The target is the bacterial ribonuclease VapC: MIIADTNIFLAVLLEEPEREALIRLTSGEIVVAPEVLPYEMGNALSALVKKGRIVEDDAGRVLHYARQIPVQLKPVDIAVALSIAVSAGIYAYDAYFIQTALSFRCPLLTLDRRMRQVAQEVGVEVMEVVL

The starting nanobody, numbered sequentially like the target, is: EVQLVESGGGLVQPGGSLRLSCAASGFKFHVYAMSWVRQAPGKGLEWVAVIRGLVDLTDYVDSVKGRFTISRDNAKKSLYLQMNSLRAEDTAVYYCARIRSTRSPGSPFKVEVRGQGTLVTVSS

This is the structural model for those sequences.
């Protein structure tokens, strides 16, 4: 069981250089994420279109395939997550993923340096992405 | 400026108990995962117990499960180890350590900072 952040799904679906490493790391694993994941995905895709990094048709296609990835969405205790965010000096969205990893005693998979640093300091295992 | 100061070590008979304390300063104590690690004479460093930051999620090496209890008091910036049913093989210098998680072979944790240690001797 592993916790994957939004950028993991986007890196796979948009065929970023990390794609093959991420597929290897997630092969045979149950993938878990906080229930906010679909909303973060939508926000991220719209931002990529605005920045000209992808076209509108690509955003729709990516979302279609993202919904077919088997992910167990877990509810978040917002009060606990807020306490984590304030204590660690991070945004609440990052804290949702760290709280989920703590609750299920499982490693976190992320490409975000700040989230990795805070997770490691808290004692959450973070998966290494080796290309 | 980061400092960890251990106390509470001593001589105790087999089956006895000790409580180790660690005073922490110079960092946001409540955020960091903390550990007790020990070094027996002529041996390498062995992790004993871990408590995660932000929540009190704990893990222990198998040889001490059920006998030792790690705890923390974030308001006092203090880490504790309650050691019960002590055995001769528990004889070691015990270190308070600030750690971070890692996936390295042999250890799930990397020691970033440790104190000078406190000696625990279990002998008749």
């Amino acid at each position: 069981m592993i916790i994957a952040d939004t950028n993991i799904f986007l890196a796979v679906l948009l065929e970023e250089p990390e794609r093959e490493a991420l597929i290897r790391l997630t092969s045979g694993e149950i993938v878990v994420a906080p229930e906010v994941l679909p909303y973060e995905m939508g926000n991220a895709l719209s931002a990529l279109v605005k920045k000209g990094r992808i076209v509108e048709d690509d955003a729709g296609r990516v979302l279609h395939y993202a919904r077919q990835i088997p992910v167990q969405l877990k509810p978040v205790d917002i009060a606990v997550a807020l306490s984590i965010a304030v204590s660690a000096g991070i945004y609440a969205y990052d804290a949702y993923f760290i709280q989920t990893a703590l609750s299920f005693r499982c490693p976190l998979l992320t490409l975000d340096r700040r989230m990795r640093q805070v997770a490691q300091e808290v004692g959450v295992e973070v998966m290494e992405v080796v290309l | 400026e980061v400092q960890l100061v251990e106390s509470g070590g001593g001589l105790v008979q087999p089956g006895g108990s000790l409580r180790l304390s660690c005073a922490a300063s110079g960092f946001k104590f409540h955020v960091y995962a903390m550990s007790w690690v020990r070094q027996a004479p002529g041996k390498g460093l062995e992790w004993v117990a871990v408590i995660r930051g932000l929540v009190d999620l704990t893990d222990y090496v198998d040889s001490v499960k059920g006998r030792f209890t790690i705890s923390r008091d974030n308001a006092k910036k203090s880490l504790y180890l309650q050691m019960n049913s002590l055995r001769a093989e528990d004889t070691a210098v015990y270190y308070c350590a600030r750690i971070r998680s890692t996936r390295s072979p042999g250890s799930p944790f990397k020691v970033e900072v440790r104190g000078q240690g406190t000696l625990v001797t279990v002998s008749s």

Every structure and outcome below is computed from a model, so treat each as plausible but unmeasured.

Problem: The binder's Gly53 forms a backbone hydrogen bond with target Val122, while its Ser101 bonds to the backbones of target Gln120 and Val124 and rests on Gly123. What does Gly53Ala + Ser101Asp do?

Solution: The pair is expected to reduce affinity sharply, so the starting design remains the reference, our best so far. No reliable binding pose emerges. A charged aspartate may sit poorly against the target's backbone, though the two swaps cannot be separated here.

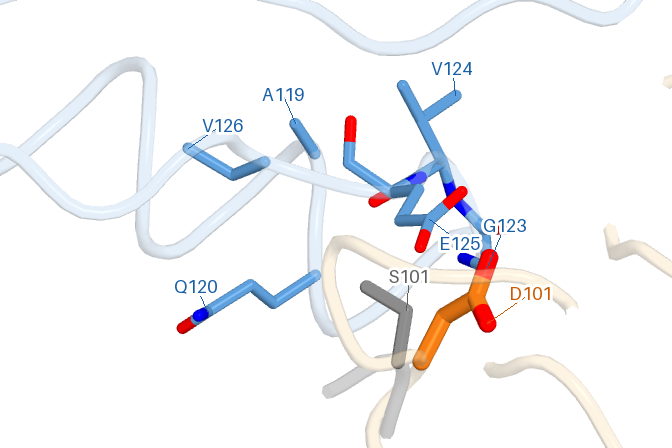
Ser101Asp on the reference's pose near target Gln120, Gly123 and Val124, with the old side chain gray, the new one orange and target residues blue. Each close-up shows one of several predicted models, with close polar atoms joined by dashes; only those that persist from model to model count as bonds in the text.

Problem: In the binder's CDR2 loop, Arg52 lies against target Leu102 and Gly123 and hydrogen-bonds to the latter's backbone. How does Arg52Tyr fare?

Solution: Predicted affinity falls steeply, and the model cannot place the binder with confidence. A rigid aromatic ring probably cannot reproduce the reach and hydrogen-bonding geometry of flexible arginine.

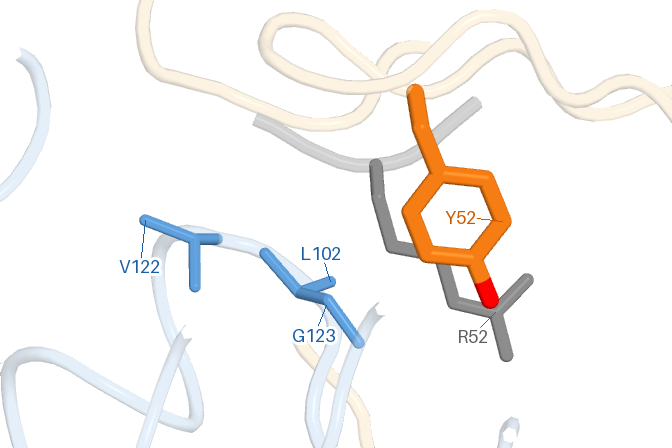
Arg52Tyr beside target Leu102, Val122 and Gly123.

Problem: Arg100, in the binder's CDR3 loop, leans on target Gln120. What happens with Arg100Lys?

Solution: Affinity is expected to stay about level, and the reference keeps arginine. Lysine touches target Gln120 and also Glu121, suggesting that either long, positive side chain can serve here.

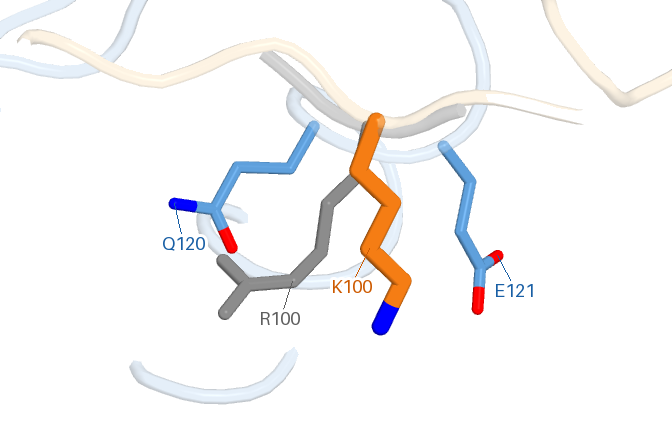
Arg100Lys beside target Gln120 and Glu121.

Problem: Binder Gly53 bonds to the backbone of target Val122, and binder Val55 touches target Leu102. The binder's Arg103 meets target Met127 and forms a salt bridge with Glu125. What comes of Gly53Ala + Val55Thr + Arg103Leu?

Solution: This variant is expected to reduce affinity greatly, and it has no dependable pose. Leucine cannot form the salt bridge, and threonine brings a polar group to a greasy contact. Either could matter, but no single swap can be blamed.

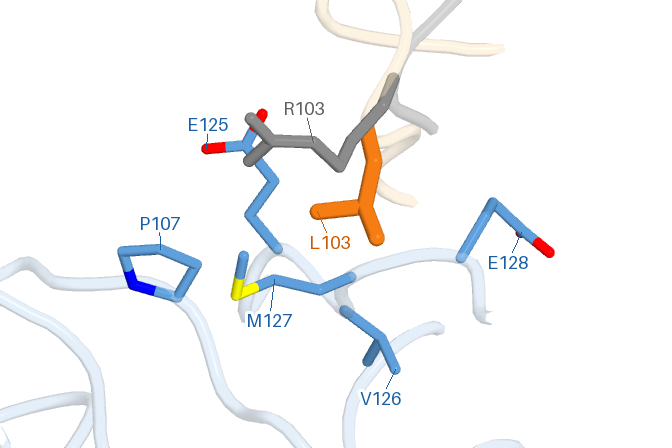
Arg103Leu on the reference's pose, near target Glu125 and Met127.

Problem: The binder's Arg52 and Val55 both contact target Leu102, with Arg52 also bonding to target Gly123. Binder Thr102 only grazes target Glu125. Where does Arg52Leu + Val55Ile + Thr102Lys land?

Solution: It lands far below the reference in predicted affinity, with its placement uncertain. Leucine's side chain cannot donate arginine's hydrogen bond, which makes position 52 a plausible suspect among the three, given the tyrosine result.

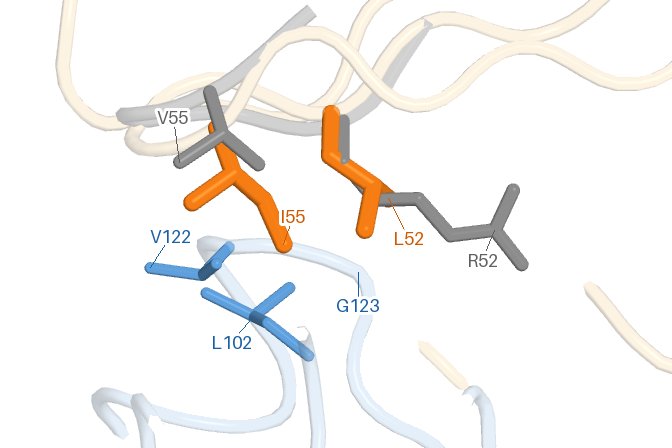
Arg52Leu and Val55Ile on the reference's pose, near target Leu102, Val122 and Gly123.

Problem: Val31, in the binder's CDR1 loop, brushes target Ser87, Ala88, Glu121 and Val122. In CDR3, Ser101 bonds to the target's backbone and Arg103 pairs with target Glu125. What about Val31Ala + Ser101Gly + Arg103Lys?

Solution: Together these swaps are expected to reduce affinity severely. The model settles on no convincing complex, so contacts cannot tell us why. Glycine may loosen CDR3, and the other two shorter side chains may lose their reach.

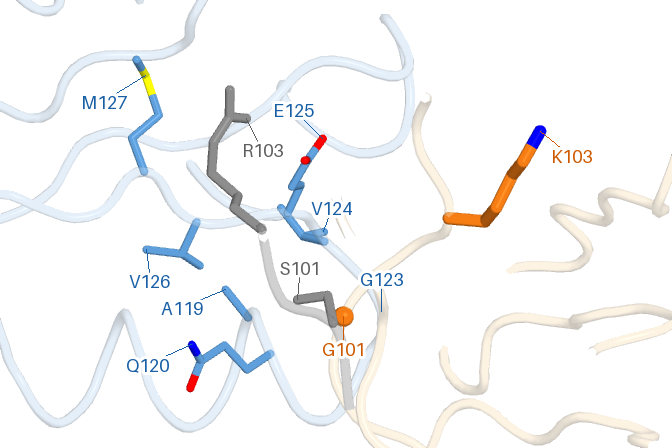
Ser101Gly and Arg103Lys on the reference's pose, near target Gln120, Val124, Glu125 and Met127.

Problem: Binder Ile99 makes only glancing contact with target Gln120 and Glu121, while binder Ser101 bonds to the backbones of target Gln120 and Val124. What does Ile99Val + Ser101Ala change?

Solution: The pair is expected to enhance affinity and becomes the new reference. Val99 remains peripheral. Ala101 keeps the backbone pairing with target Gln120, adds another hydrogen bond to that residue, and nestles against Gly123 and Val124. A methyl group may suit this close approach better than serine's polar side chain, although Val99 could share the credit.

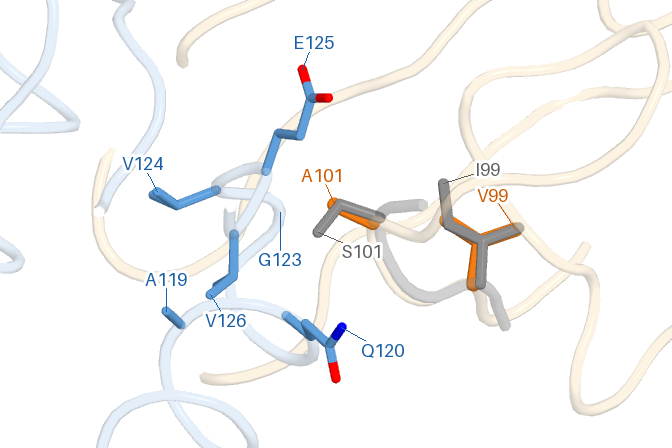
Ile99Val and Ser101Ala with target Gln120, Gly123 and Val124.

Problem: The binder's Ala101 now sits against target Gly123 and Val124 while its backbone holds Gln120. What follows from Ala101Val?

Solution: A large loss of affinity is predicted, and the pose is no longer reliable. Valine's two extra methyl groups probably crowd the spot where the two backbones meet.

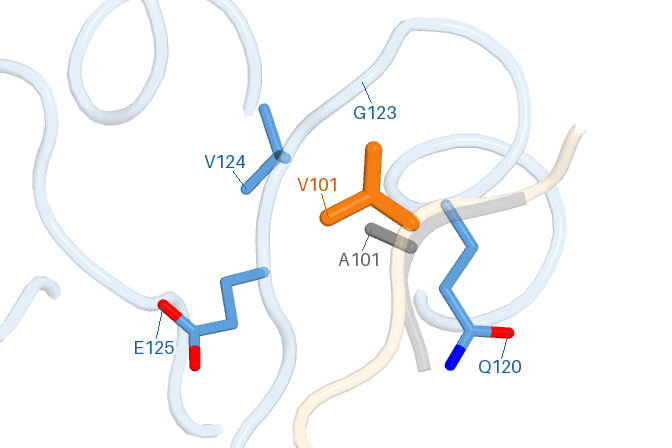
Ala101Val beside target Gln120, Gly123, Val124 and Glu125.

Problem: Next door, binder Thr102 scarcely reaches target Gln120. How does Thr102Val compare?

Solution: This swap is expected to enhance affinity, and it joins the reference. Val102 makes fuller contact with target Gln120. Valine has nearly threonine's shape, with a methyl replacing the hydroxyl, so it likely sits more comfortably along the carbon portion of glutamine.

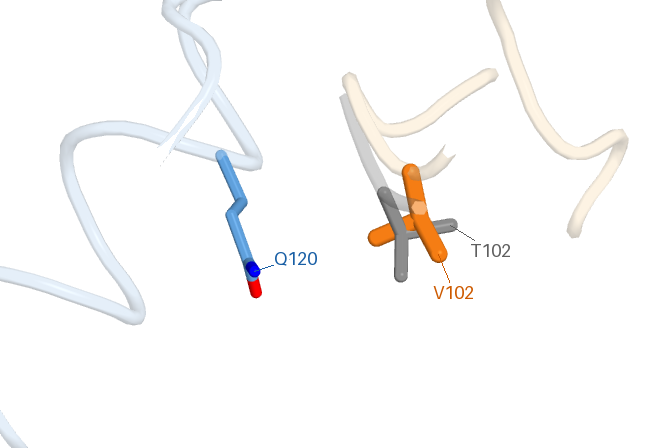
Thr102Val beside target Gln120.

Problem: Binder Val55 touches target Leu102, binder Ala101 fits against target Gly123 and Val124, and binder Val102 rests on target Gln120. What is the effect of Val55Trp + Ala101Arg + Val102Leu?

Solution: Expected affinity drops heavily, and no trustworthy pose is found. All three side chains grow. Arginine at 101 is a likely problem, since even valine seems too large there, but this variant does not isolate it.

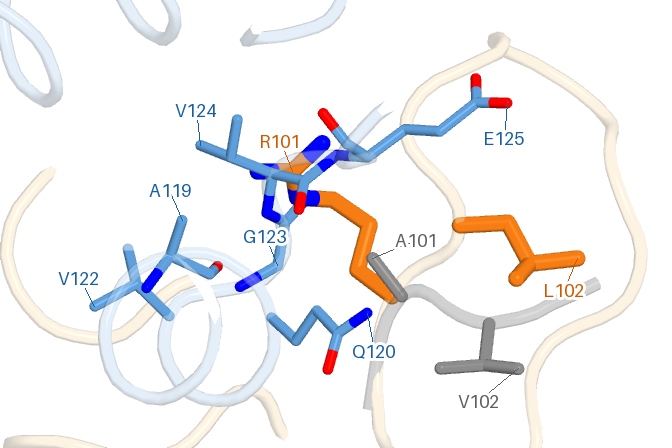
Ala101Arg and Val102Leu on the reference's pose, near target Gln120, Gly123 and Val124.

Problem: In the current reference, binder Val31 rests on target Ser87. Does Val31Ile make a difference?

Solution: Predicted affinity is essentially unchanged, so valine stays. Isoleucine touches the same serine, and binder Lys28 gains a hydrogen bond to that residue's backbone. The extra carbon apparently finds little new surface to cover.

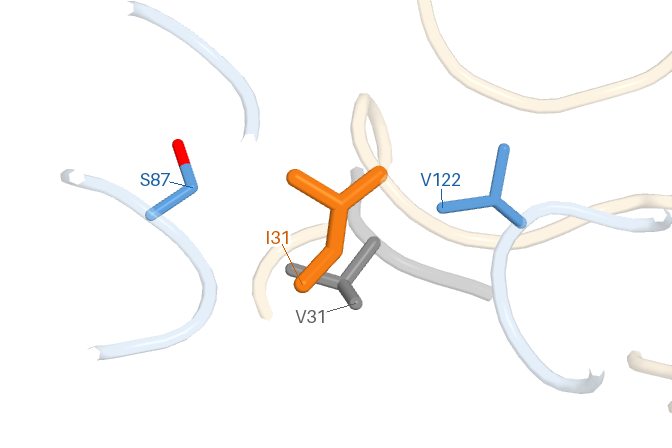
Val31Ile beside target Ser87 and Val122.

Problem: Binder His30 lightly touches target Ser87, and binder Val99 skims target Gln120 and Glu121. How does His30Leu + Val99Gln turn out?

Solution: It is expected to reduce affinity drastically, leaving the binder without a well-defined placement. Such faint contacts do not explain the loss. One possibility is that polar glutamine disturbs the base of CDR3 and alters the loop's shape.

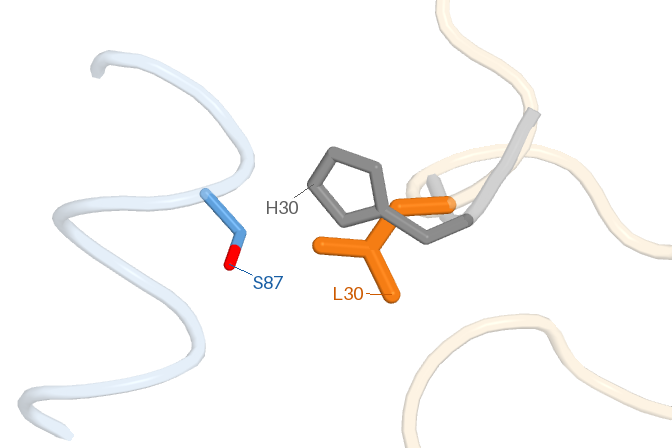
His30Leu on the reference's pose, near target Ser87.

Problem: Back in the binder's CDR2, Gly53 bonds to the backbone of target Val122, Leu54 touches target Ile84 and Val122, and Leu57 lies against target Arg105. What does Gly53Ala + Leu54Phe + Leu57Thr do?

Solution: The trio is expected to enhance affinity, and all three swaps enter the reference. Ala53 keeps the backbone bond and adds packing against target Val122. Phe54 spreads across target Ser83, Ile84, Ser87 and Val122. Thr57 still touches target Arg105 and hydrogen-bonds to the backbone of target Leu102.

Binder Asp59 loses its salt bridge with target Arg105, but a like-charge encounter between that arginine and binder Arg52 also disappears. Fuller packing plausibly contributes to the gain. Ala53, present in two earlier poor variants, is evidently acceptable in this company.

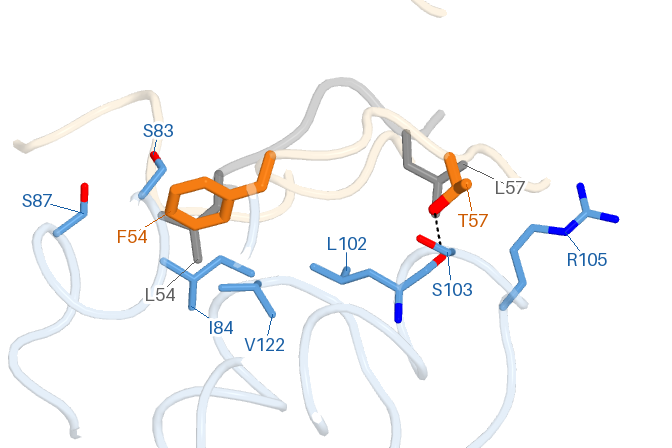
Leu54Phe and Leu57Thr with target Ser83, Ile84, Ser87, Leu102, Arg105 and Val122.

Problem: Binder Phe54 covers target Ser83, Ile84, Ser87 and Val122. With the other CDR2 swaps in place, what does Phe54Leu do?

Solution: Going back to leucine is expected to reduce affinity by a wide margin. Leu54 reaches only target Ile84. Elsewhere on the binder, Thr57 loses its hydrogen bond, while Val102 and Phe109 lose contact with target Gln120 and Gly123, respectively. The broad ring appears both to fill its own patch and to steady the wider interface.

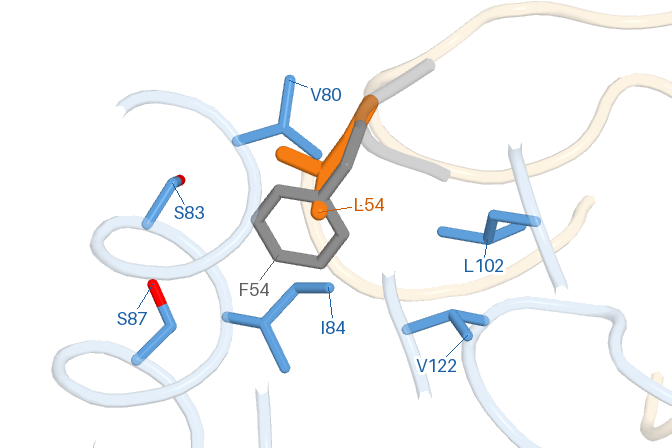
Phe54Leu among target Ser83, Ile84, Ser87 and Val122.

Problem: Binder Val55 makes a hydrophobic contact with target Leu102. What results from Val55Ile?

Solution: Little change in affinity is expected, and the reference keeps valine. Isoleucine reaches target Val80 and Ser103 as well as Leu102. However, binder Thr57 loses its hydrogen bond and binder Arg52 comes close to the positive target Arg105, so gains and losses may cancel.

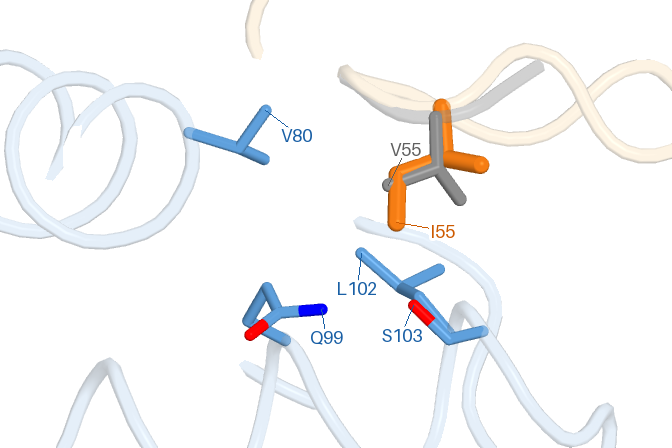
Val55Ile beside target Val80, Gln99, Leu102 and Ser103.

Problem: Binder Phe54 occupies the patch around target Ile84 and Val122, and binder Arg103 forms a salt bridge with target Glu125. How does Phe54Asn + Arg103Ser fare?

Solution: Modelled affinity is much lower. Asn54 bonds to the backbone of target Val80 and touches Ile84 and Leu102, while the new Ser103 hydrogen-bonds to target Glu125. Binder Lys28 gains a bond to the backbone of target Ser87, and binder Val102 slips off target Gln120. The new hydrogen bonds probably cannot repay the combined loss of an aromatic surface and a charge pair.

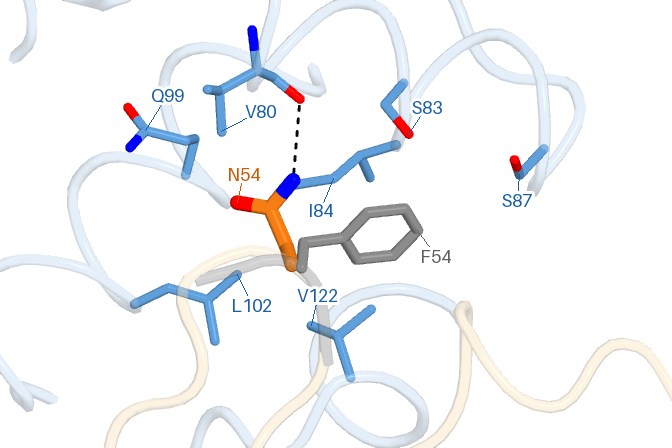
Phe54Asn among target Val80, Ile84, Leu102 and Val122.

Problem: Binder Tyr32 lies against target Glu121, and binder Arg100 both touches and hydrogen-bonds to target Gln120. What happens with Tyr32Phe + Arg100Gly?

Solution: This variant is expected to reduce affinity strongly. Phe32 keeps its contact, but Gly100 has no stable partner. The binder also loses the Thr57 hydrogen bond and the packing by Val102 and Phe109, and its Arg52 nears target Arg105. Glycine seems the likelier cause, since it removes a side chain and adds flexibility, though the missing tyrosine hydroxyl may count too.

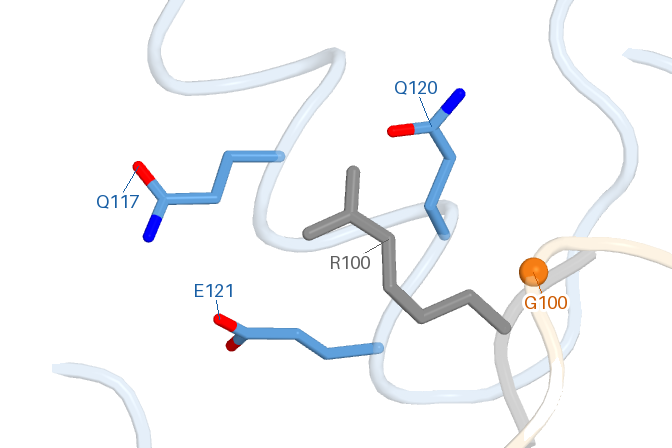
Arg100Gly beside target Gln117, Gln120 and Glu121.

The best design overall carries Gly53Ala + Leu54Phe + Leu57Thr + Ile99Val + Ser101Ala + Thr102Val. Its interface is confidently modelled, and its predicted affinity is far above that of the start.

Its sequence is: EVQLVESGGGLVQPGGSLRLSCAASGFKFHVYAMSWVRQAPGKGLEWVAVIRAFVDTTDYVDSVKGRFTISRDNAKKSLYLQMNSLRAEDTAVYYCARVRAVRSPGSPFKVEVRGQGTLVTVSS

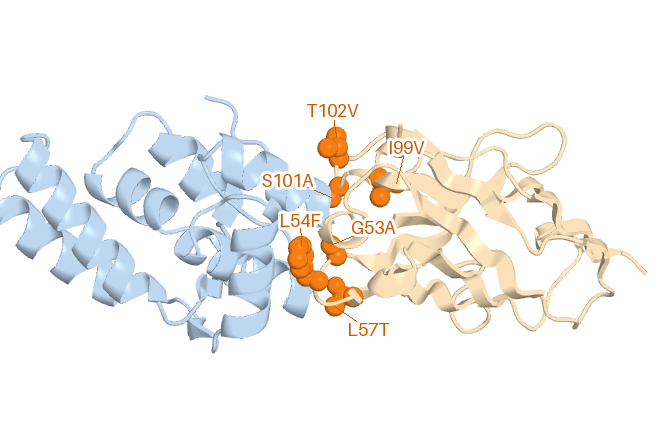
The whole final complex, with the target pale blue, the binder pale orange and side chains that differ from the start as orange spheres.

The predictions favor a binder that hugs VapC's backbone from Gln120 to Val124. The binder's Ala101, Ala33 and Ala53 pair backbone to backbone with target Gln120, Glu121 and Val122, respectively, and its Arg52 bonds to target Gly123. Binder position 101 does best with a small side chain, whereas position 54 calls for a broad aromatic ring over target Ile84 and Val122.

Around that core, the model prefers a long, positive side chain at binder position 100 and valine at 102, both against target Gln120. Binder Arg103 facing target Glu125 and binder Thr57 bonding to target Leu102 also look useful, though neither is tested alone. Binder positions 31 and 55 accept valine or isoleucine. The clearest things to avoid are added bulk at 101, replacing Arg52 and shrinking Phe54. Evidence from combined swaps also argues against glycine at 100 or 101, a charge at 101, and giving up the Arg103 salt bridge.